The nanobody in this design series covered a patch of helices and adjoining loops on a bacterial DUF6922 domain-containing protein. All structures and changes in binding described here came from a computational model, and none was observed experimentally.

Target sequence: MQSNLPKNLNKYFWDTNISNLSLEKNSTYIIERLLELGDLNELEWLNKNYSKEQISKILQSSRRISPKTGNFFSIYYGIPKESLVCMKKHSI

Starting nanobody (VHH): EVQLQASGGGLVQAGGSLRLSCAASRSLLSLVLFGWYRQAPGKQRELVASILDDGTINYPDSVKGRFAISRDNAENTVYLQMNSLKPEDTAVYYCNTLDYDRNVFWGQGTQVTVSS

Backbone model:
């Protein structure tokens, strides 16, 4: 498990110093950001560095992921979209 | 935008076979994942097969060993081969796909009816 993020991810974390992020300590923040904004390379990176179970739990509990992103990744990871907080009726 | 056309449904006796087709309006190489789903009256839509761009295939236990998903990139078509069909496989079958921009596209359904 890497303790630091690759430099090429800087563009997704404009609001923080990427060298201060820990893959383990900041996993929710990193996963939410890359699910929302990343492309294919970032998705590949996520799958290599975090388990499907860990990513799925964040998809299910996050209030920061857009409904579009939630819908997409519920299909990609094979989880019921009804279990995602971001997909529930009247979610904010 | 991707348009999907599912076809190949029909009436078949238990133990029989059907092959469903899902024709895409765009190259399959530009898409992330294809899935086949089914929905019986009064039930929720459920996955029956998926295939990712890297070739990874998934089936639920209810159809594993009986159903097979495949793709033909030259014809822009994804198939679902359904063998050893049972009355409980009766449903409307739908295909879907995902593109690289987080968009999800669904096809119209095709009815599969399995009689005993």
């Amino acid at each position: 498990m890497q303790s630091n993020l690759p430099k090429n991810l800087n563009k997704y974390f404009w609001d923080t110093n990427i060298s201060n992020l820990s893959l383990e300590k900041n996993s929710t923040y990193i996963i939410e950001r890359l699910l929302e904004l990343g492309d294919l390379n970032e998705l590949e990176w996520l799958n290599k560095n975090y388990s499907k179970e860990q990513i799925s739990k964040i998809l299910q509990s996050s209030r920061r992921i857009s409904p579009k992103t939630g819908n997409f990744f519920s299909i990609y990871y094979g989880i019921p979209k009804e279990s995602l907080v971001c997909m529930k009726k009247h979610s904010i | 935008e991707v348009q999907l056309q599912a076809s190949g449904g029909g009436l078949v006796q238990a133990g029989g076979s059907l092959r469903l087709s899902c024709a895409a309006s765009r190259s399959l190489l530009s898409l992330v994942l294809f899935g086949w789903y089914r929905q019986a009256p009064g039930k929720q839509r459920e996955l029956v097969a998926s295939i990712l761009d890297d070739g990874t295939i998934n089936y639920p236990d209810s159809v594993k060993g009986r159903f097979a998903i495949s793709r033909d990139n030259a014809e822009n078509t994804v198939y679902l081969q359904m063998n050893s069909l049972k009355p409980e496989d009766t449903a409307v079958y739908y295909c879907n796909t995902l593109d690289y921009d987080r968009n999800v596209f669904w096809g119209q359904g095709t009815q599969v009816t399995v009689s005993s």

Residues are numbered sequentially along each chain, not by an antibody scheme. All mutations were in the nanobody, and each mutant was compared with its parent, the best design up to that point.

## Mutant 1: V32I

Val32 in CDR1 had no assignable contacts, because the starting design could not be placed reliably on the target. V32I was predicted to stabilize the complex and became the parent. Ile32 rested against target Tyr76, probably because its extra carbon extended its hydrophobic reach.

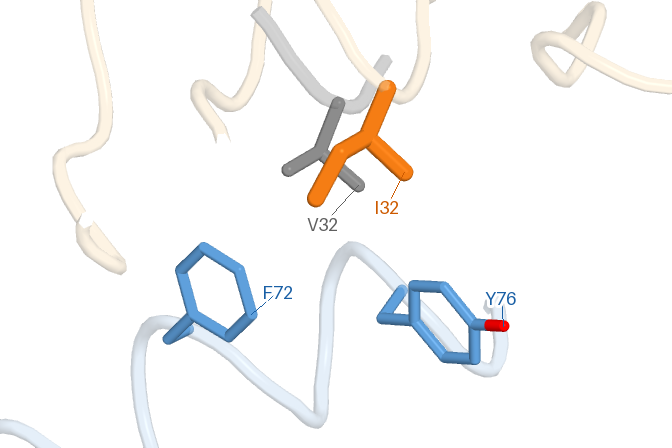
V32I beside target Phe72 and Tyr76, with the old side chain gray, the new one orange and target residues blue. In every panel, a dashed line is a polar contact in that particular model; some don't hold up in repeat predictions, and the text doesn't count them.

## Mutant 2: Y100W

Tyr100 in CDR3 lay against target Leu40. With tryptophan there, the nanobody was expected to be a weaker binder, so tyrosine stayed. The binding pose became uncertain, perhaps because the larger, rigid indole fitted poorly.

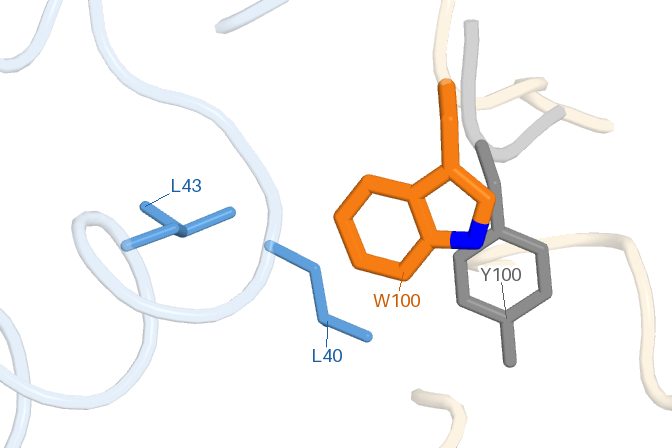
Y100W with target Leu40 and Leu43.

## Mutant 3: T56E

Thr56 in CDR2 made no consistent contact with the target. T56E was predicted to stabilize the complex and was carried forward. Glu56 found no regular partner either, and binder Leu33 lost its contact with target Ile75. The contacts did not explain the gain, though longer-range attraction to target Lys52 was conceivable.

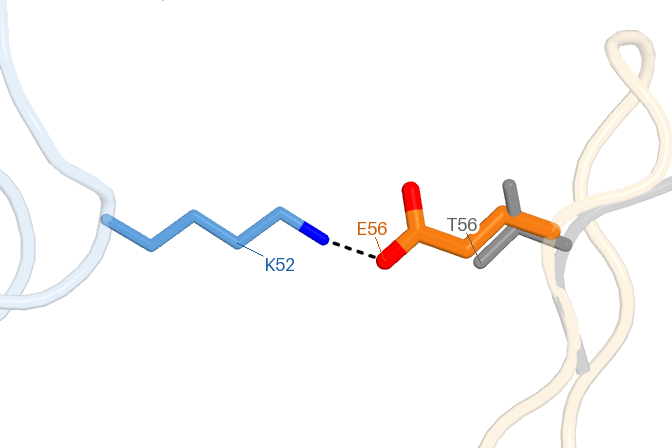
T56E with target Lys52.

## Mutant 4: Y100R

Tyr100, still touching target Leu40, was next replaced by arginine. This mutant was expected to be a stronger binder and took over as parent. Arg100 kept the Leu40 contact, while binder Ile32 reached target Phe72 and binder Leu33 regained target Ile75. Arginine's flexible stem may have covered the leucine while letting CDR1 settle closer.

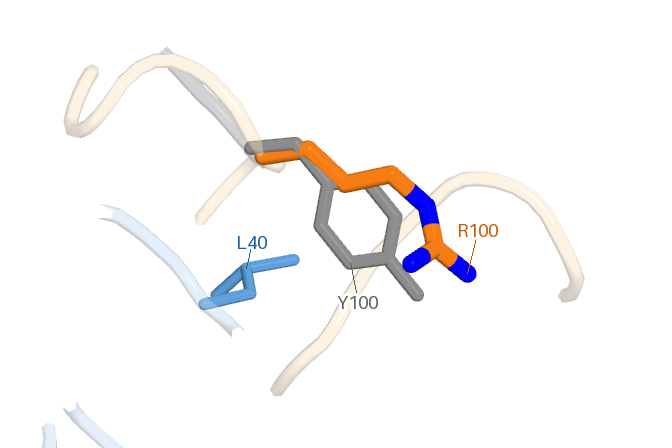
Y100R with target Leu40.

## Mutant 5: I32V

Ile32 now touched target Leu40, Phe72 and Tyr76. Returning it to valine was predicted to destabilize the complex, and isoleucine was retained. Val32 held Leu40 and Tyr76 but missed Phe72, and framework Gln44 came away from target Glu82. The shorter side chain apparently underfilled this hydrophobic site.

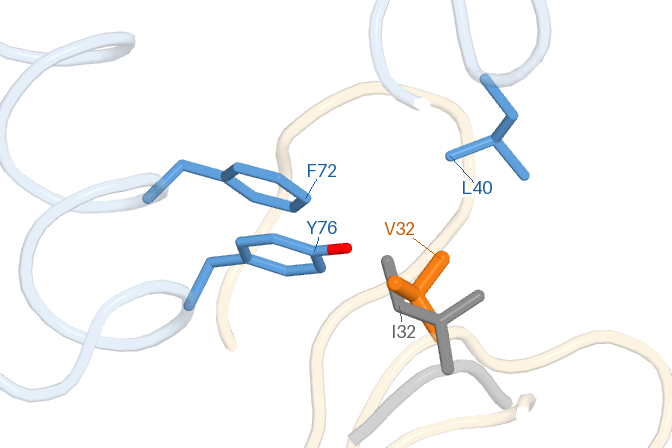
I32V with target Leu40, Phe72 and Tyr76.

## Mutant 6: D99G

Asp99 in CDR3 only grazed target Phe72. The glycine mutant was expected to be a weaker binder and was dropped. Gly99 stayed just as peripheral, although target Lys68 gained a backbone hydrogen bond involving binder Asp101 and a contact with binder Arg102. Added loop flexibility may have outweighed those gains.

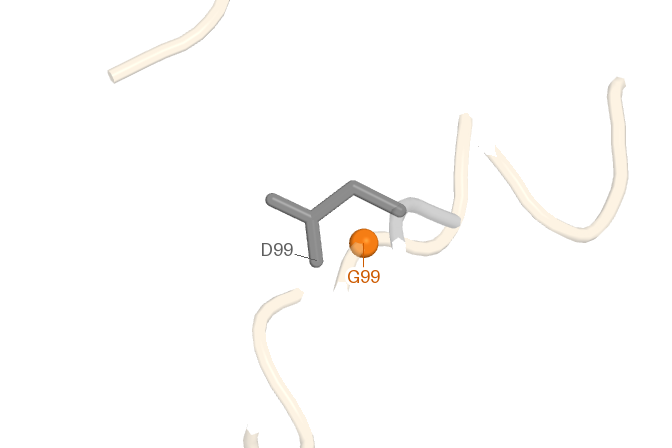
D99G, with no target residue close enough to be drawn.

## Mutant 7: R102P and N103S

In CDR3, Arg102 hydrogen-bonded to the backbone of target Leu35, Glu36 and Gly38 and leaned on target Phe72 and Phe73. Asn103 brushed target Lys68 and Phe72. Together, the mutations were predicted to destabilize the complex greatly, leaving the parent unchanged. No reliable pose remained. Proline cannot donate those hydrogen bonds, making it the likelier cause, but neither mutation was tried alone.

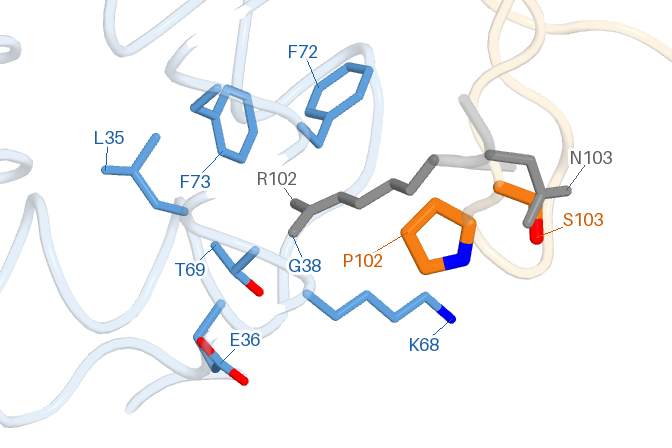
R102P and N103S with target Leu35, Glu36, Gly38, Lys68, Thr69, Phe72 and Phe73.

## Mutant 8: D99I

Asp99, at the fringe of target Phe72, was changed to isoleucine. A much weaker binder was expected, so aspartate stayed. Ile99 hardly engaged Phe72, but contacts shifted around it. Binder Arg100 traded target Leu40 for a salt bridge with target Asp39, and binder Gln44 lost target Glu82. Binder Asp101 and Arg102 gained backbone hydrogen bonds with target Lys68 and Leu34, respectively. The branched side chain may have distorted CDR3 more than these polar contacts could offset.

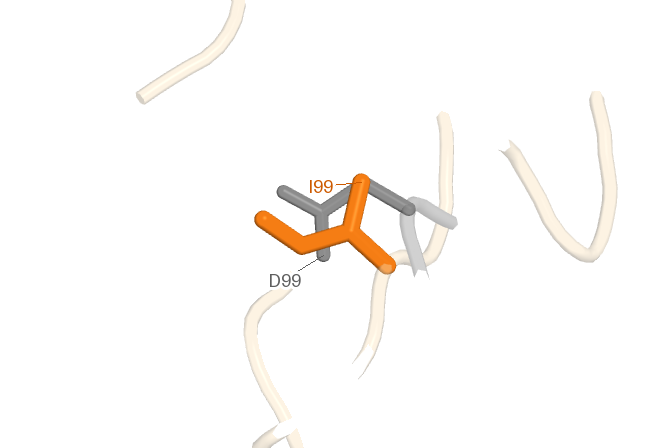
D99I, with no target residue near enough to show.

## Mutant 9: N96F

Asn96 in CDR3 made only glancing contact with target Ile75. N96F was predicted to destabilize the complex severely and was discarded. Phe96 did press against Ile75, as did binder Tyr37, which also hydrogen-bonded to the backbone of target Ser74. However, binder Ile32 lost target Tyr76, binder Leu33 lost Ile75, and binder Gln44 moved from target Glu82 to Pro80. The ring seemingly tilted the nanobody at the expense of CDR1.

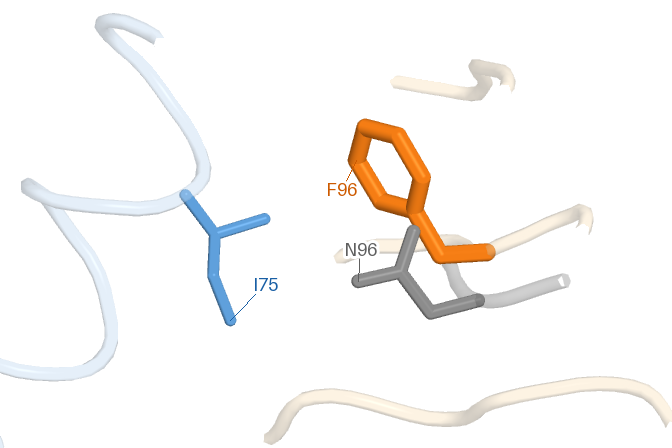
N96F with target Ile75.

## Mutant 10: L98F and D99A

Leu98 in CDR3 nestled against target Phe72, Ile75 and Tyr76, while Asp99 skimmed Phe72. The double mutant was expected to be a far weaker binder and was not kept. Its placement was uncertain. Crowding at 98 or a changed loop shape at 99 could have been responsible.

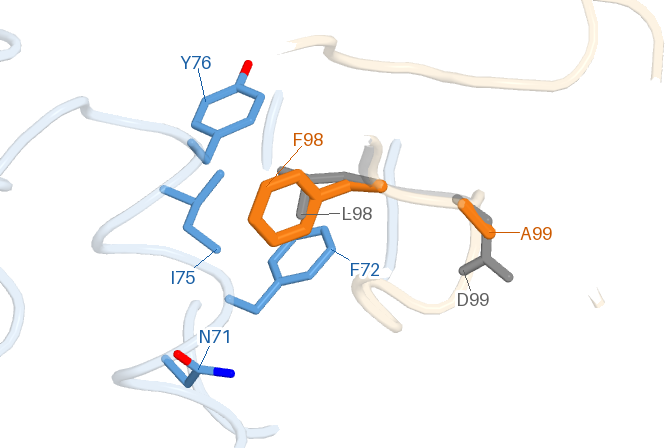
L98F and D99A laid onto the parent's pose, with target Asn71, Phe72, Ile75 and Tyr76.

## Mutant 11: N103F

Asn103 lightly touched target Lys68 and Phe72. Phenylalanine here was predicted to destabilize the complex, and the parent stood. Phe103 made the same faint contacts, so it probably added exposed hydrophobic surface without useful packing.

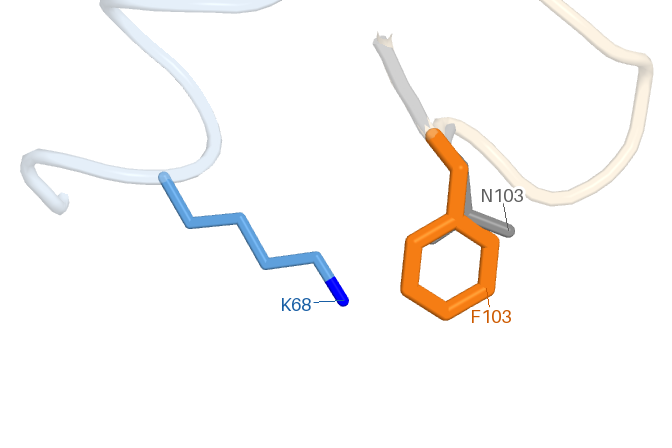
N103F with target Lys68.

## Mutant 12: L98F

Leu98, seated against target Phe72, Ile75 and Tyr76, was now mutated alone. L98F was expected to give a much weaker binder, so leucine remained. The pose again became unreliable, showing that D99A was not needed for this effect. The site seemed too tight for an aromatic ring.

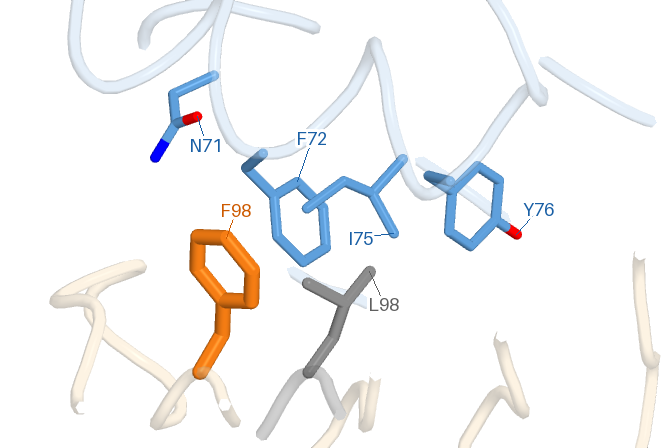
L98F with target Asn71, Phe72, Ile75 and Tyr76.

## Mutant 13: F34N and R102K

Phe34 in CDR1 had no persistent target contact. Arg102 bonded to the backbone of target Leu35, Glu36 and Gly38 and lay against target Phe72 and Phe73. The pair of mutations was predicted to stabilize the complex, and both entered the parent. Asn34 likewise lacked a partner, while Lys102 kept all of arginine's partners except Glu36. Lysine's amine suits backbone carbonyls and its stem suits aromatic rings, but the contacts did not explain the gain, and neither mutation could be credited alone.

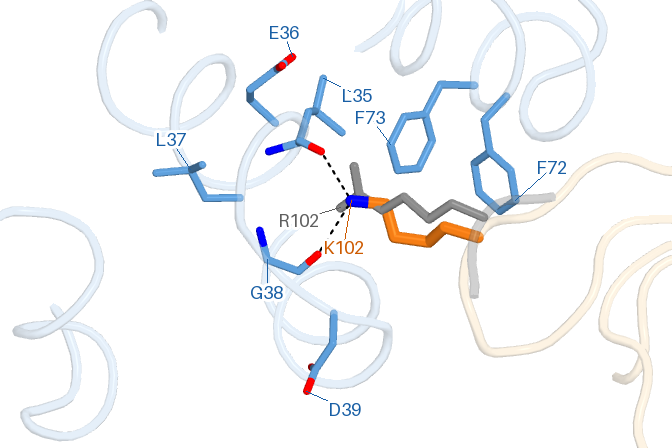
R102K with target Leu35, Glu36, Leu37, Gly38, Asp39, Phe72 and Phe73.

## Mutant 14: L98Y

Tyrosine was tried in place of Leu98, which still contacted target Phe72, Ile75 and Tyr76. It was predicted to destabilize the complex sharply and was set aside. The model could not settle on a pose, consistent with a ring overfilling the site.

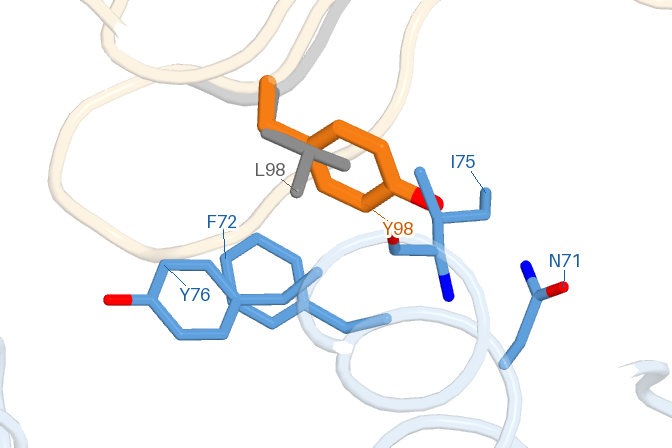
L98Y laid onto the parent's pose, with target Asn71, Phe72, Ile75 and Tyr76.

## Mutant 15: L98A and K102R

Leu98 touched target Phe72, Ile75 and Tyr76, while Lys102 bonded to the backbone of target Leu35 and Gly38 and rested on target Phe72 and Phe73. This combination was expected to be a far weaker binder and went no further. It had no dependable pose. Since arginine had fitted earlier parents, a cavity left by alanine was the likelier cause, though L98A was not isolated.

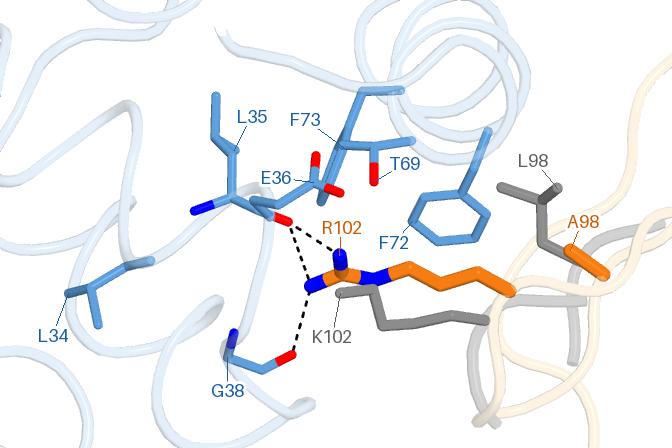
L98A and K102R with target Leu34, Leu35, Glu36, Gly38, Thr69, Phe72 and Phe73.

## Mutant 16: D99P

Asp99, still marginal to target Phe72, was replaced by proline. A large destabilization was predicted, and aspartate was kept. The pose was no longer well defined. Given the glycine and isoleucine results, Asp99 probably mattered by supporting the shape of CDR3.

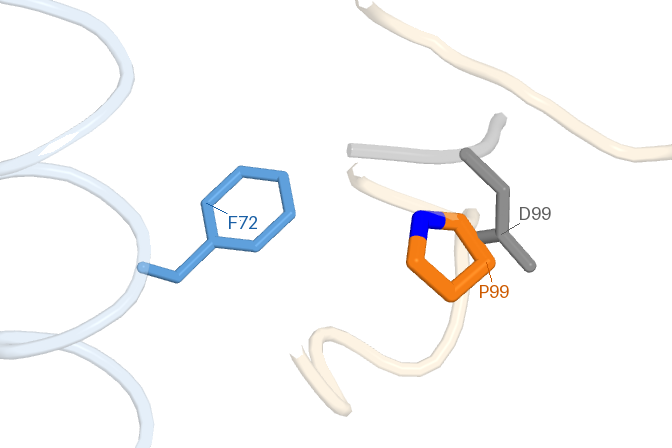
D99P with target Phe72.

## The resulting design

The best design overall was mutant 13, carrying V32I, F34N, T56E, Y100R and R102K. It was expected to be a far stronger binder than the starting nanobody, although confidence in its modelled interface was only moderate.

Final nanobody: EVQLQASGGGLVQAGGSLRLSCAASRSLLSLILNGWYRQAPGKQRELVASILDDGEINYPDSVKGRFAISRDNAENTVYLQMNSLKPEDTAVYYCNTLDRDKNVFWGQGTQVTVSS

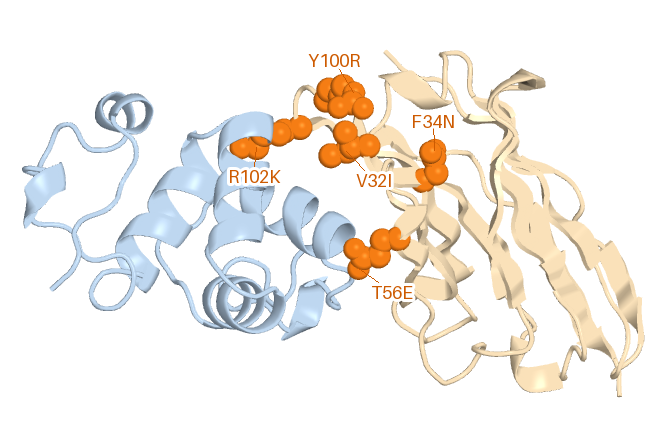
The final complex, with the target pale blue, the nanobody pale orange and side chains that differ from the start as orange spheres.

## What this target wanted

The predictions favored aliphatic side chains over the target's Phe72, Ile75 and Tyr76. Binder Leu98 touched all three, supported by Ile32, Leu33, Leu52 and Val104, and isoleucine was preferred to valine at 32.

They also favored long, flexible, basic side chains in CDR3. Binder Arg100 covered target Leu40, and lysine or arginine at 102 lay across target Phe72 and Phe73 to reach the backbone around target Leu35 and Gly38. Framework Gln44 added a contact with target Glu82. Binder Asn34 and Glu56 were retained without a clear interface role.

The predictions disfavored aromatic rings at binder positions 96, 98 and 103, tryptophan at 100, and every tested replacement of Asp99. Shrinking Leu98 and placing proline at 102 also looked risky, though each was tried only in a pair. New contacts did not make up for disturbing the existing hydrophobic packing.